Student: The target is a ferredoxin from a Candidatus Woesearchaeota archaeon: MKQYKIVFDRKACIGAYSCAAVAEDIWNFDNKENKVDIKLAGMKGDKEKQEVIIDESMLQKALDSAEVCPVQVIKIIDLETGEEVKRS

The starting design is a 91-residue minibinder: GWEELEEVENLEELSDKGAELAAERGSPEDAEEFRRLVEEIARDFLRDPEKAFEAFRQVTRLLVRIFKNFGRYELRIMREVIRNLWRLLNQ

Folding the sequences together gives this model.
């Protein structure tokens, strides 16, 4: 199955909640730091940067969360090509 | 249309256009809440940034409620409302 990677620059997250609101199964909101965390199994990272590998079934929600982010700190990488997934 | 939210030049314009959207997709009460939230954010931005961030989330929650379903168009509008609000406050 084709796989993708969510790359999240948590340090730059401003806590707008947009990504969690459109993809609650991917993102959890941290009230103490006013930022989100990736809550999917296999997440790697810390308070500064997080990533997780997802399959194609989660791709649409991941892309929605990346698109709605007002500061654009979420990237989706195609693991086959190594390049960021572009939406047309 | 919704493209007008991508070209706003000041907070009053953002508030007016966002409230128009909220009345159209939601209710007059939603329009009043949108205007109130923009005023609270503008008032609190410099003196209490944590309250400003909370108000940003309240704007997000309002948009989620009035849209009900999120196609690419609604995602773009949501991004642009919040992005422009952030941009205009940081001028």
């Amino acid at each position: 199955m084709k796989q993708y990677k969510i790359v999240f620059d948590r340090k730059a997250c401003i806590g707008a909640y947009s990504c969690a609101a459109v993809a609650e199964d991917i993102w959890n909101f941290d009230n103490k730091e006013n930022k989100v965390d990736i809550k999917l199994a296999g997440m790697k990272g810390d308070k500064e940067k997080q990533e997780v590998i997802i399959d194609e079934s989660m791709l649409q929600k991941a892309l929605d969360s990346a698109e709605v982010c007002p500061v654009q700190v979420i990237k989706i990488i195609d693991l086959e090509t190594g390049e960021e997934v572009k939406r047309s | 249309g919704w493209e007008e939210l991508e070209e706003v030049e000041n907070l009053e314009e953002l508030s007016d256009k966002g409230a128009e959207l909220a009345a159209e997709r939601g209710s007059p009460e939603d329009a009043e809440e949108f205007r109130r939230l923009v005023e609270e954010i503008a008032r609190d931005f410099l003196r209490d940034p944590e309250k400003a961030f909370e108000a940003f989330r309240q704007v997000t929650r309002l948009l989620v409620r009035i849209f009900k379903n999120f196609g690419r168009y609604e995602l773009r509008i949501m991004r642009e409302v919040i992005r422009n609000l952030w941009r205009l406050l940081n001028q």

Where do they meet?

Tutor: Binder helix 3 lies against target Ile14, Ala16, Tyr17 and Phe29. Helix 4 covers target Val68 and Pro70 and brings arginines to the acidic Glu67. All structures and outcomes here are predictions, with no experimental measurements behind them.

Student: Does Ile82Leu bring about stronger predicted binding than the starting design has?

Tutor: Yes, and it becomes the running best. Both side chains rest on target Pro70, while binder Thr60 gains contact with target Ser18. Leucine's different branching may let the helices settle more comfortably.

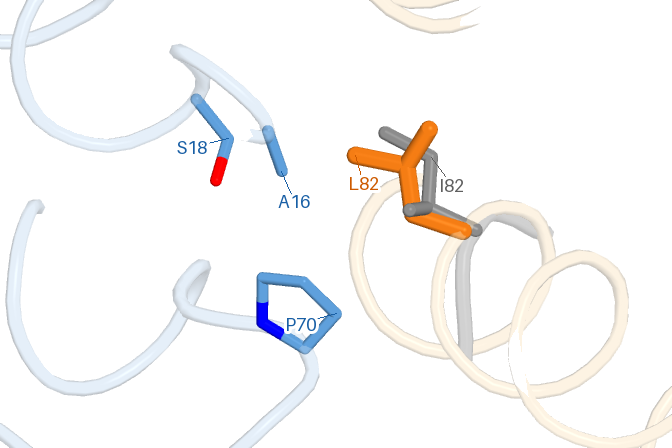
Ile82Leu, with the old side chain gray, the new one orange, and target Ala16, Ser18 and Pro70 blue. Here and below, any dashes link polar atoms that lie close in one sampled model; the text follows the consensus of the predictions, so the two can differ.

Student: Give a verdict on Glu4Pro/Phe56Tyr/Thr60Ser/Glu80Asp: tighter, looser, or the same?

Tutor: Tighter, as modelled, so all four carry forward. In helix 3, Tyr56 still lies on target Ala16. The smaller Ser60 keeps the hydrogen bond to that alanine's backbone but leaves target Tyr17. Binder Val64 and Arg76 gain packing against target Ala21 and Glu67 respectively, while binder Met78 loses target Ser18. Positions 4 and 80 make no lasting contact. No single mutation can take the credit.

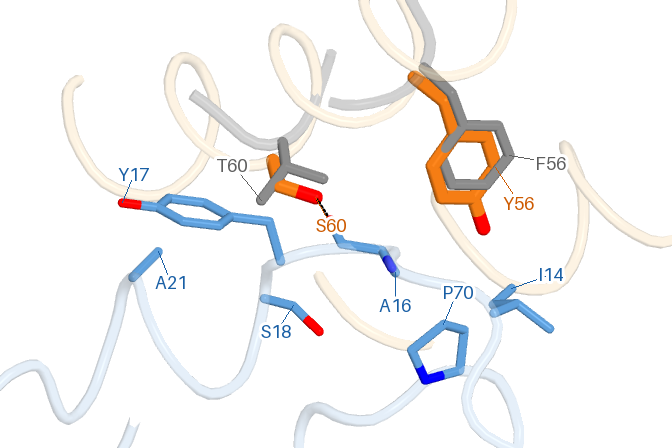
Thr60Ser and Phe56Tyr, with target residues including Ala16, Tyr17 and Ser18.

Student: Were the binder to carry Arg57His/Val64Thr/Phe70Leu/Leu75Met, how would it fare?

Tutor: Likely far worse than the running best. His57 stays on target Tyr17 and Phe29 but lacks arginine's hydrogen bond to Asn34. Thr64 and Leu70 only graze target Ala21 and Val22, and binder positions 75 and 76 stop packing against target Glu67. These losses may add up.

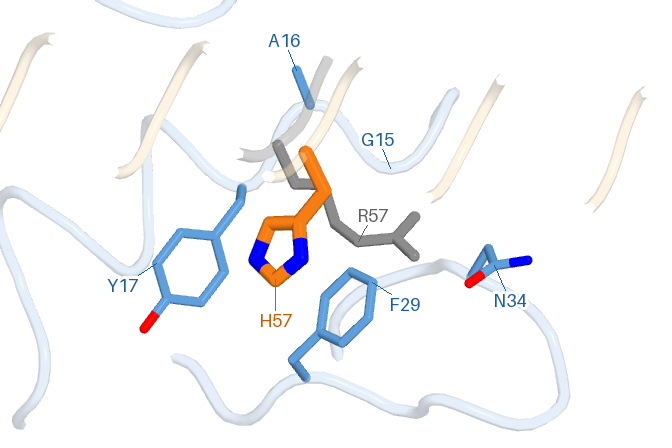
Arg57His, with target Tyr17, Phe29 and Asn34.

Student: How does Ala23Val compare with the running best?

Tutor: It is predicted to fare about equally, and is not kept. Neither side chain at this helix 1 position engages the target.

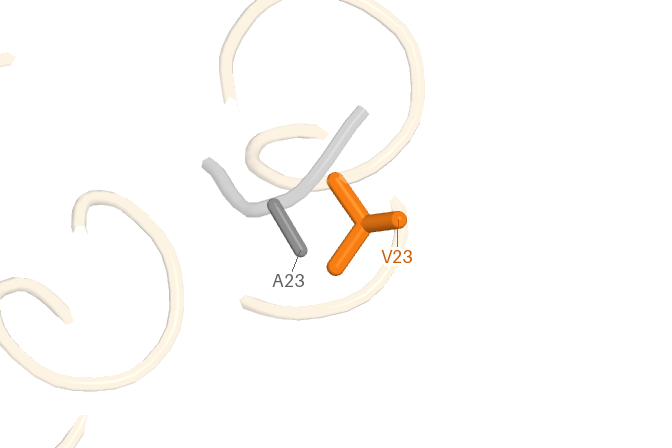
Ala23Val, with no target residue near enough to draw.

Student: Is Arg76Asp likely to harm binding?

Tutor: Yes, it is predicted to be very harmful. Arg76, in helix 4, forms a salt bridge with target Glu67. Aspartate puts a negative charge beside that glutamate, probably turning attraction into repulsion. Binder Arg72 also loses its hydrogen bond to the backbone of target Arg87.

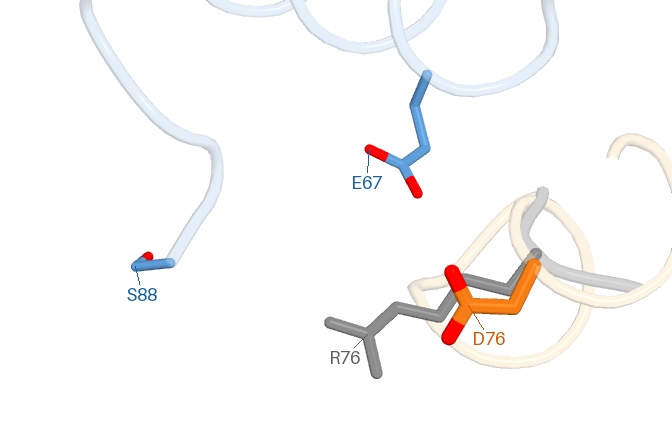
Arg76Asp, with target Glu67 and Ser88.

Student: Does Tyr56Trp/Arg57Leu/Phe70His/Arg79Ile strengthen predicted binding?

Tutor: No, predicted binding weakens greatly. In the running best, Tyr56 touches target Ala16, Phe70 touches Val22, Arg57 hydrogen-bonds to Asn34, and Arg79 pairs with Glu67. Leucine and isoleucine side chains cannot make those polar links, which may matter, but the variant cannot be placed reliably, so its contacts are unknown.

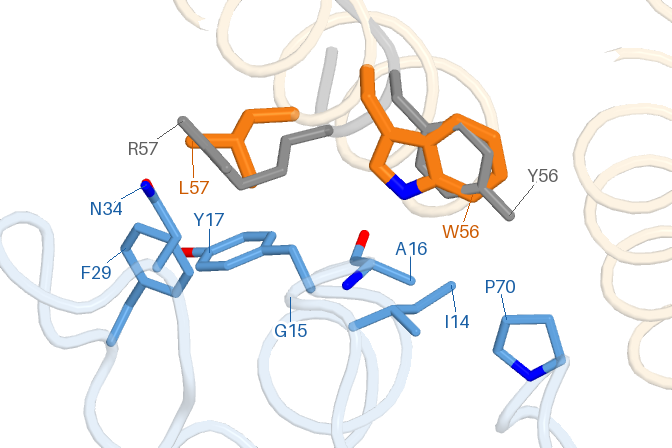
Arg57Leu and Tyr56Trp laid onto the earlier design's pose, with target Ala16, Tyr17, Phe29 and Asn34.

Student: Your verdict on Phe53Met/Met78Ile: tighter, looser, or the same?

Tutor: Tighter by prediction, making this the running best. In helix 3, Met53 brushes target Ile14 and Gly15, whereas Phe53 has no stable contact by this stage. In helix 4, Ile78 sits against target Val68 just as methionine does. Binder Arg57 gains a hydrogen bond to the backbone of target Gly15, which may help, though either mutation could be responsible.

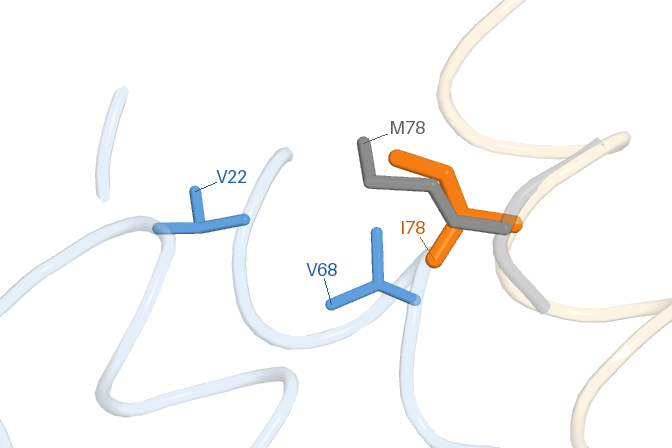
Met78Ile, with target Val22 and Val68.

Student: Were the binder to carry Ala23Val/Phe70His, how would it do?

Tutor: Likely on par with the running best, which stays. Neither position holds the target steadily, before or after. Binder Arg72 loses its hydrogen bond to the backbone of target Arg87, apparently at little cost.

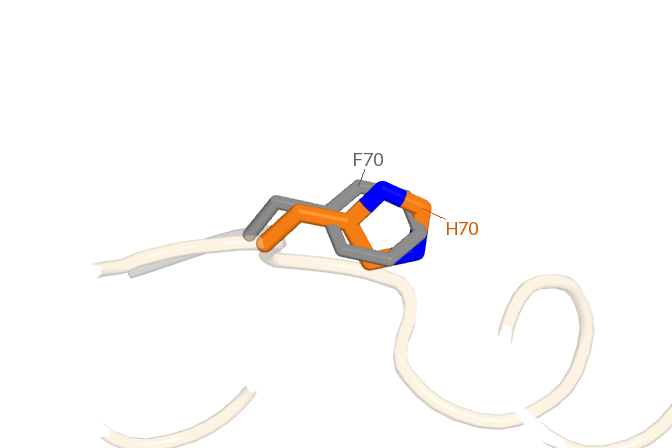
Phe70His, with no target residue close enough to show.

Student: Briefly, how does Arg57His/Arg72His fare?

Tutor: It is predicted to fare worse. His57 retains the bond to target Gly15 and the packing on Tyr17 and Phe29. His72 trades a hydrogen bond with target Arg87 for one with Glu67, while binder Arg76 and Arg79 both lose their salt bridges to that glutamate. Those losses are a plausible cause, but neither mutation is isolated.

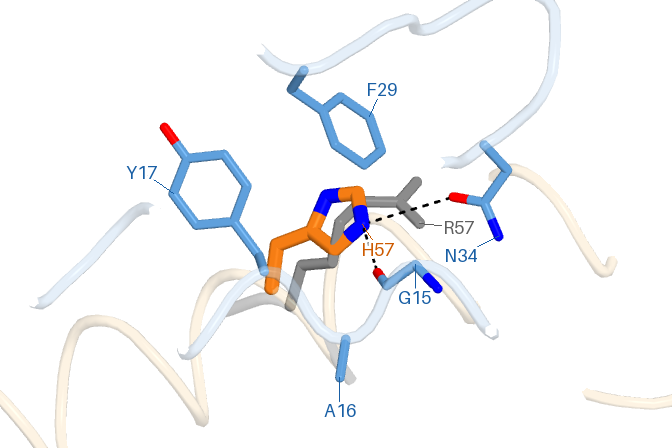
Arg57His, with target Gly15, Tyr17 and Phe29.

Student: Is Ala22Ile likely to be harmful?

Tutor: No, likely neutral, and the running best stands. This helix 1 position makes no lasting target contact, even with the larger side chain.

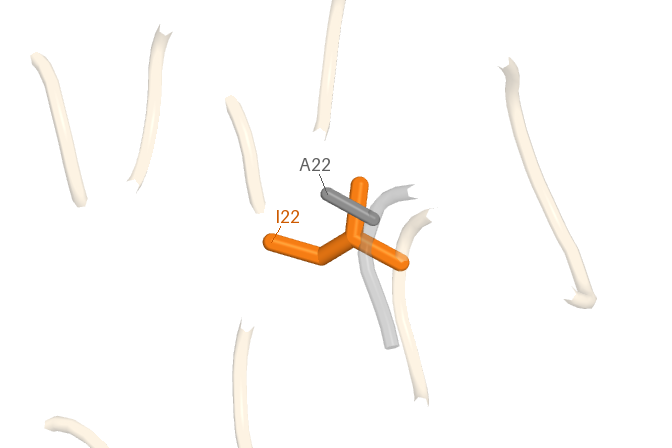
Ala22Ile, with no target residue within drawing range.

Student: Does Arg79Ser bring about stronger predicted binding?

Tutor: No, computed binding weakens sharply. Ser79 still touches target Val68 and hydrogen-bonds to the backbone of Glu67, but the salt bridge is gone, and binder Arg76 no longer packs against that glutamate. A neutral hydrogen bond seems a poor substitute for arginine's charge and reach.

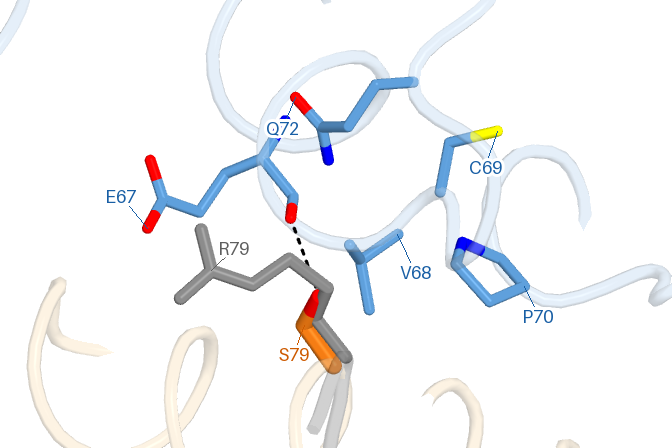
Arg79Ser, with target Glu67, Val68 and Pro70.

Student: Give a verdict on Ser60Ala/Val64Ile/Arg72Thr/Leu75Arg: tighter, looser, or the same?

Tutor: Much looser, as modelled. Ala60 lacks the hydroxyl that bonds to target Ala16, and Thr72 loses the bond to target Arg87, while Ile64 keeps valine's contacts. Arg75 forms salt bridges with target Asp64 and Glu67 but approaches the positive Arg87. Meanwhile, binder Arg79 loses its bridge and Ile78 leaves target Val68. New charge pairs may not repay the disruption around them.

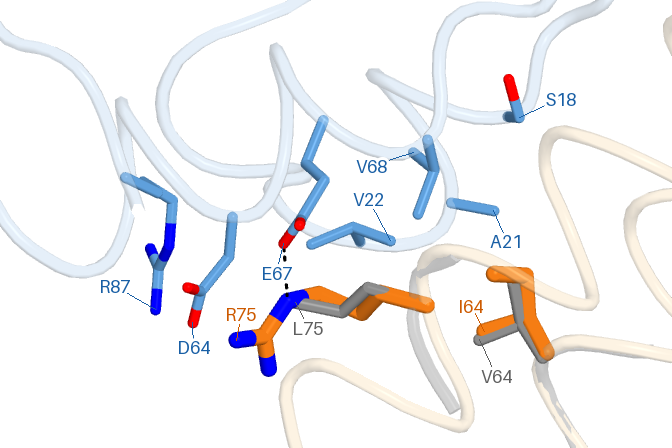
Leu75Arg and Val64Ile, with target Ala21, Val22, Asp64, Glu67 and Arg87.

Student: How would the binder fare with Arg72Gln/Arg79Phe?

Tutor: Likely far worse than the running best. Gln72 bonds to the backbone of target Ser88 instead of Arg87. Phe79 spreads over target Val68, Cys69, Pro70 and Gln72 but cannot pair with Glu67, and binder Arg76 loses its packing there. As with serine, the missing charge at position 79 is a likely contributor.

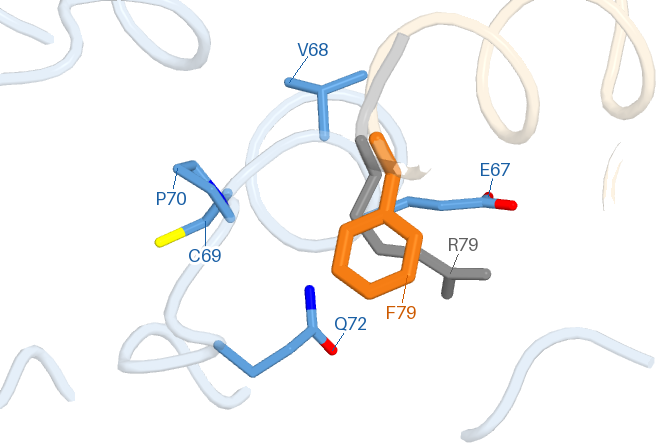
Arg79Phe, with target Glu67, Val68, Cys69, Pro70 and Gln72.

Student: How does Phe70His alone compare with the running best?

Tutor: About equally in the predictions, so it is not adopted. Phenylalanine in this loop has no persistent contact, and histidine merely skims target Val22 and Asp64, probably too lightly to matter.

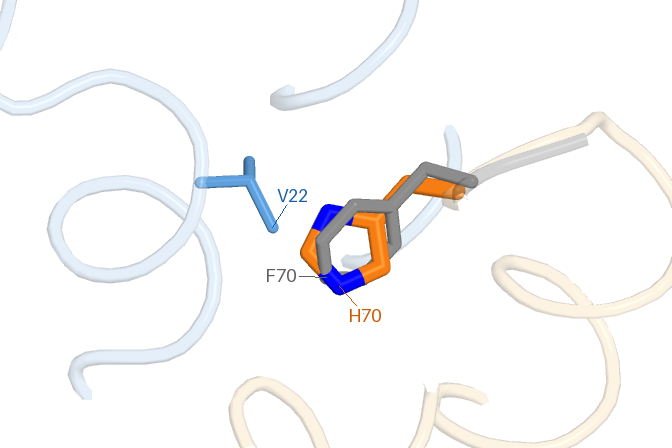
Phe70His, with target Val22.

Student: Is Arg57Met/Arg72Gln/Arg83Phe/Trp86His likely to harm binding?

Tutor: Yes, the predicted harm is large. Met57 stays on target Tyr17 and Phe29 but loses the bond to Gly15. Binder Gln72 bonds to target Glu67 instead of Arg87. Phe83 and His86 still meet target Pro70 and Ile14, and binder Met53 and Ser60 gain contacts with target Asn34 and Tyr17. Removing three arginines and shrinking the tryptophan may outweigh those gains, but the effects cannot be separated.

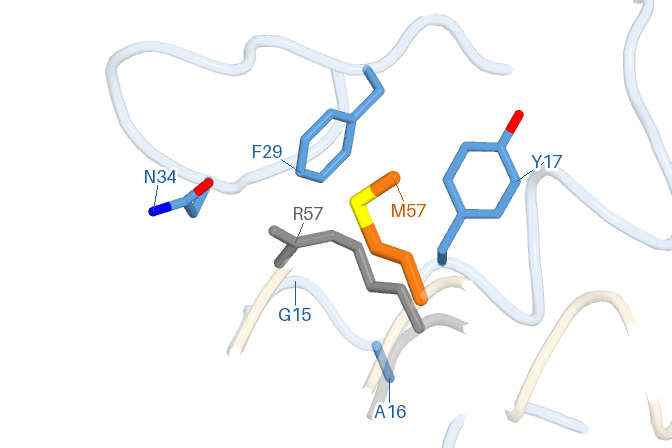
Arg57Met, with target Gly15, Tyr17 and Phe29.

Student: Does Glu6Gly/Glu54Gln/Arg61Val/Val81Ile strengthen predicted binding?

Tutor: No; predicted binding roughly matches the running best, which stays. Of these positions, only 61, in helix 3, steadily touches the target. Valine keeps the packing on target Tyr17 without arginine's hydrogen bond, suggesting that bond is dispensable.

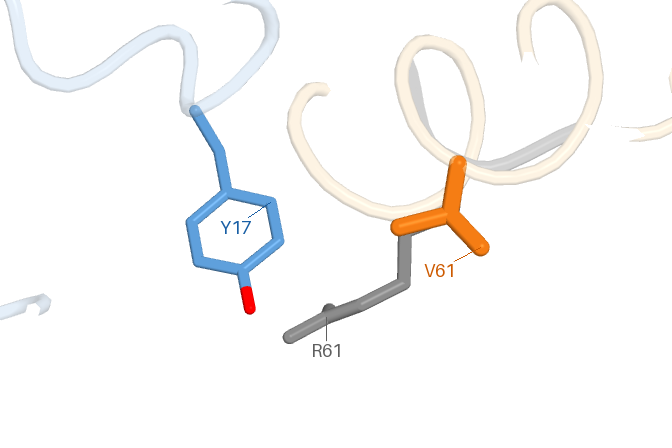
Arg61Val, with target Tyr17.

Student: Which design is best overall?

Tutor: The one carrying Glu4Pro/Phe53Met/Phe56Tyr/Thr60Ser/Met78Ile/Glu80Asp/Ile82Leu, with a confidently modelled interface and far better predicted binding than the start: GWEPLEEVENLEELSDKGAELAAERGSPEDAEEFRRLVEEIARDFLRDPEKAMEAYRQVSRLLVRIFKNFGRYELRIIRDVLRNLWRLLNQ

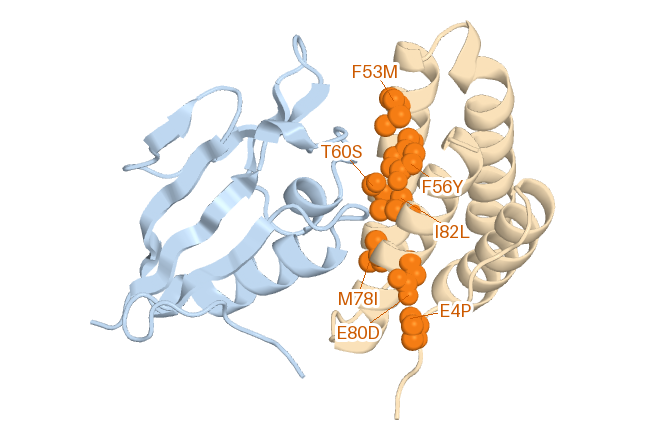
The final complex, with the target pale blue, the binder pale orange, and side chains that differ from the start as orange spheres.

Student: What does this target want from a binder?

Tutor: Most clearly, the predictions favor arginines at binder positions 76 and 79, paired with target Glu67. Around them, helix 4 supplies nonpolar packing: Leu75 and Ile78 on target Val68, Leu82 on Pro70, and Trp86 on Ile14.

In helix 3, they favor Arg57 lying on target Tyr17 and Phe29 while bonding to Gly15, a small hydroxyl at 60 for target Ala16, an aromatic ring at 56, and nonpolar Val64 against target Ala21 and Val22. These preferences are less certain, because they come from combined mutations.

Binder positions 22, 23, 61 and 70 tolerate some change without gain. The predictions argue against an acid at 76, an uncharged residue at 79, and new contacts to target Glu67 that come at the expense of its existing salt bridges.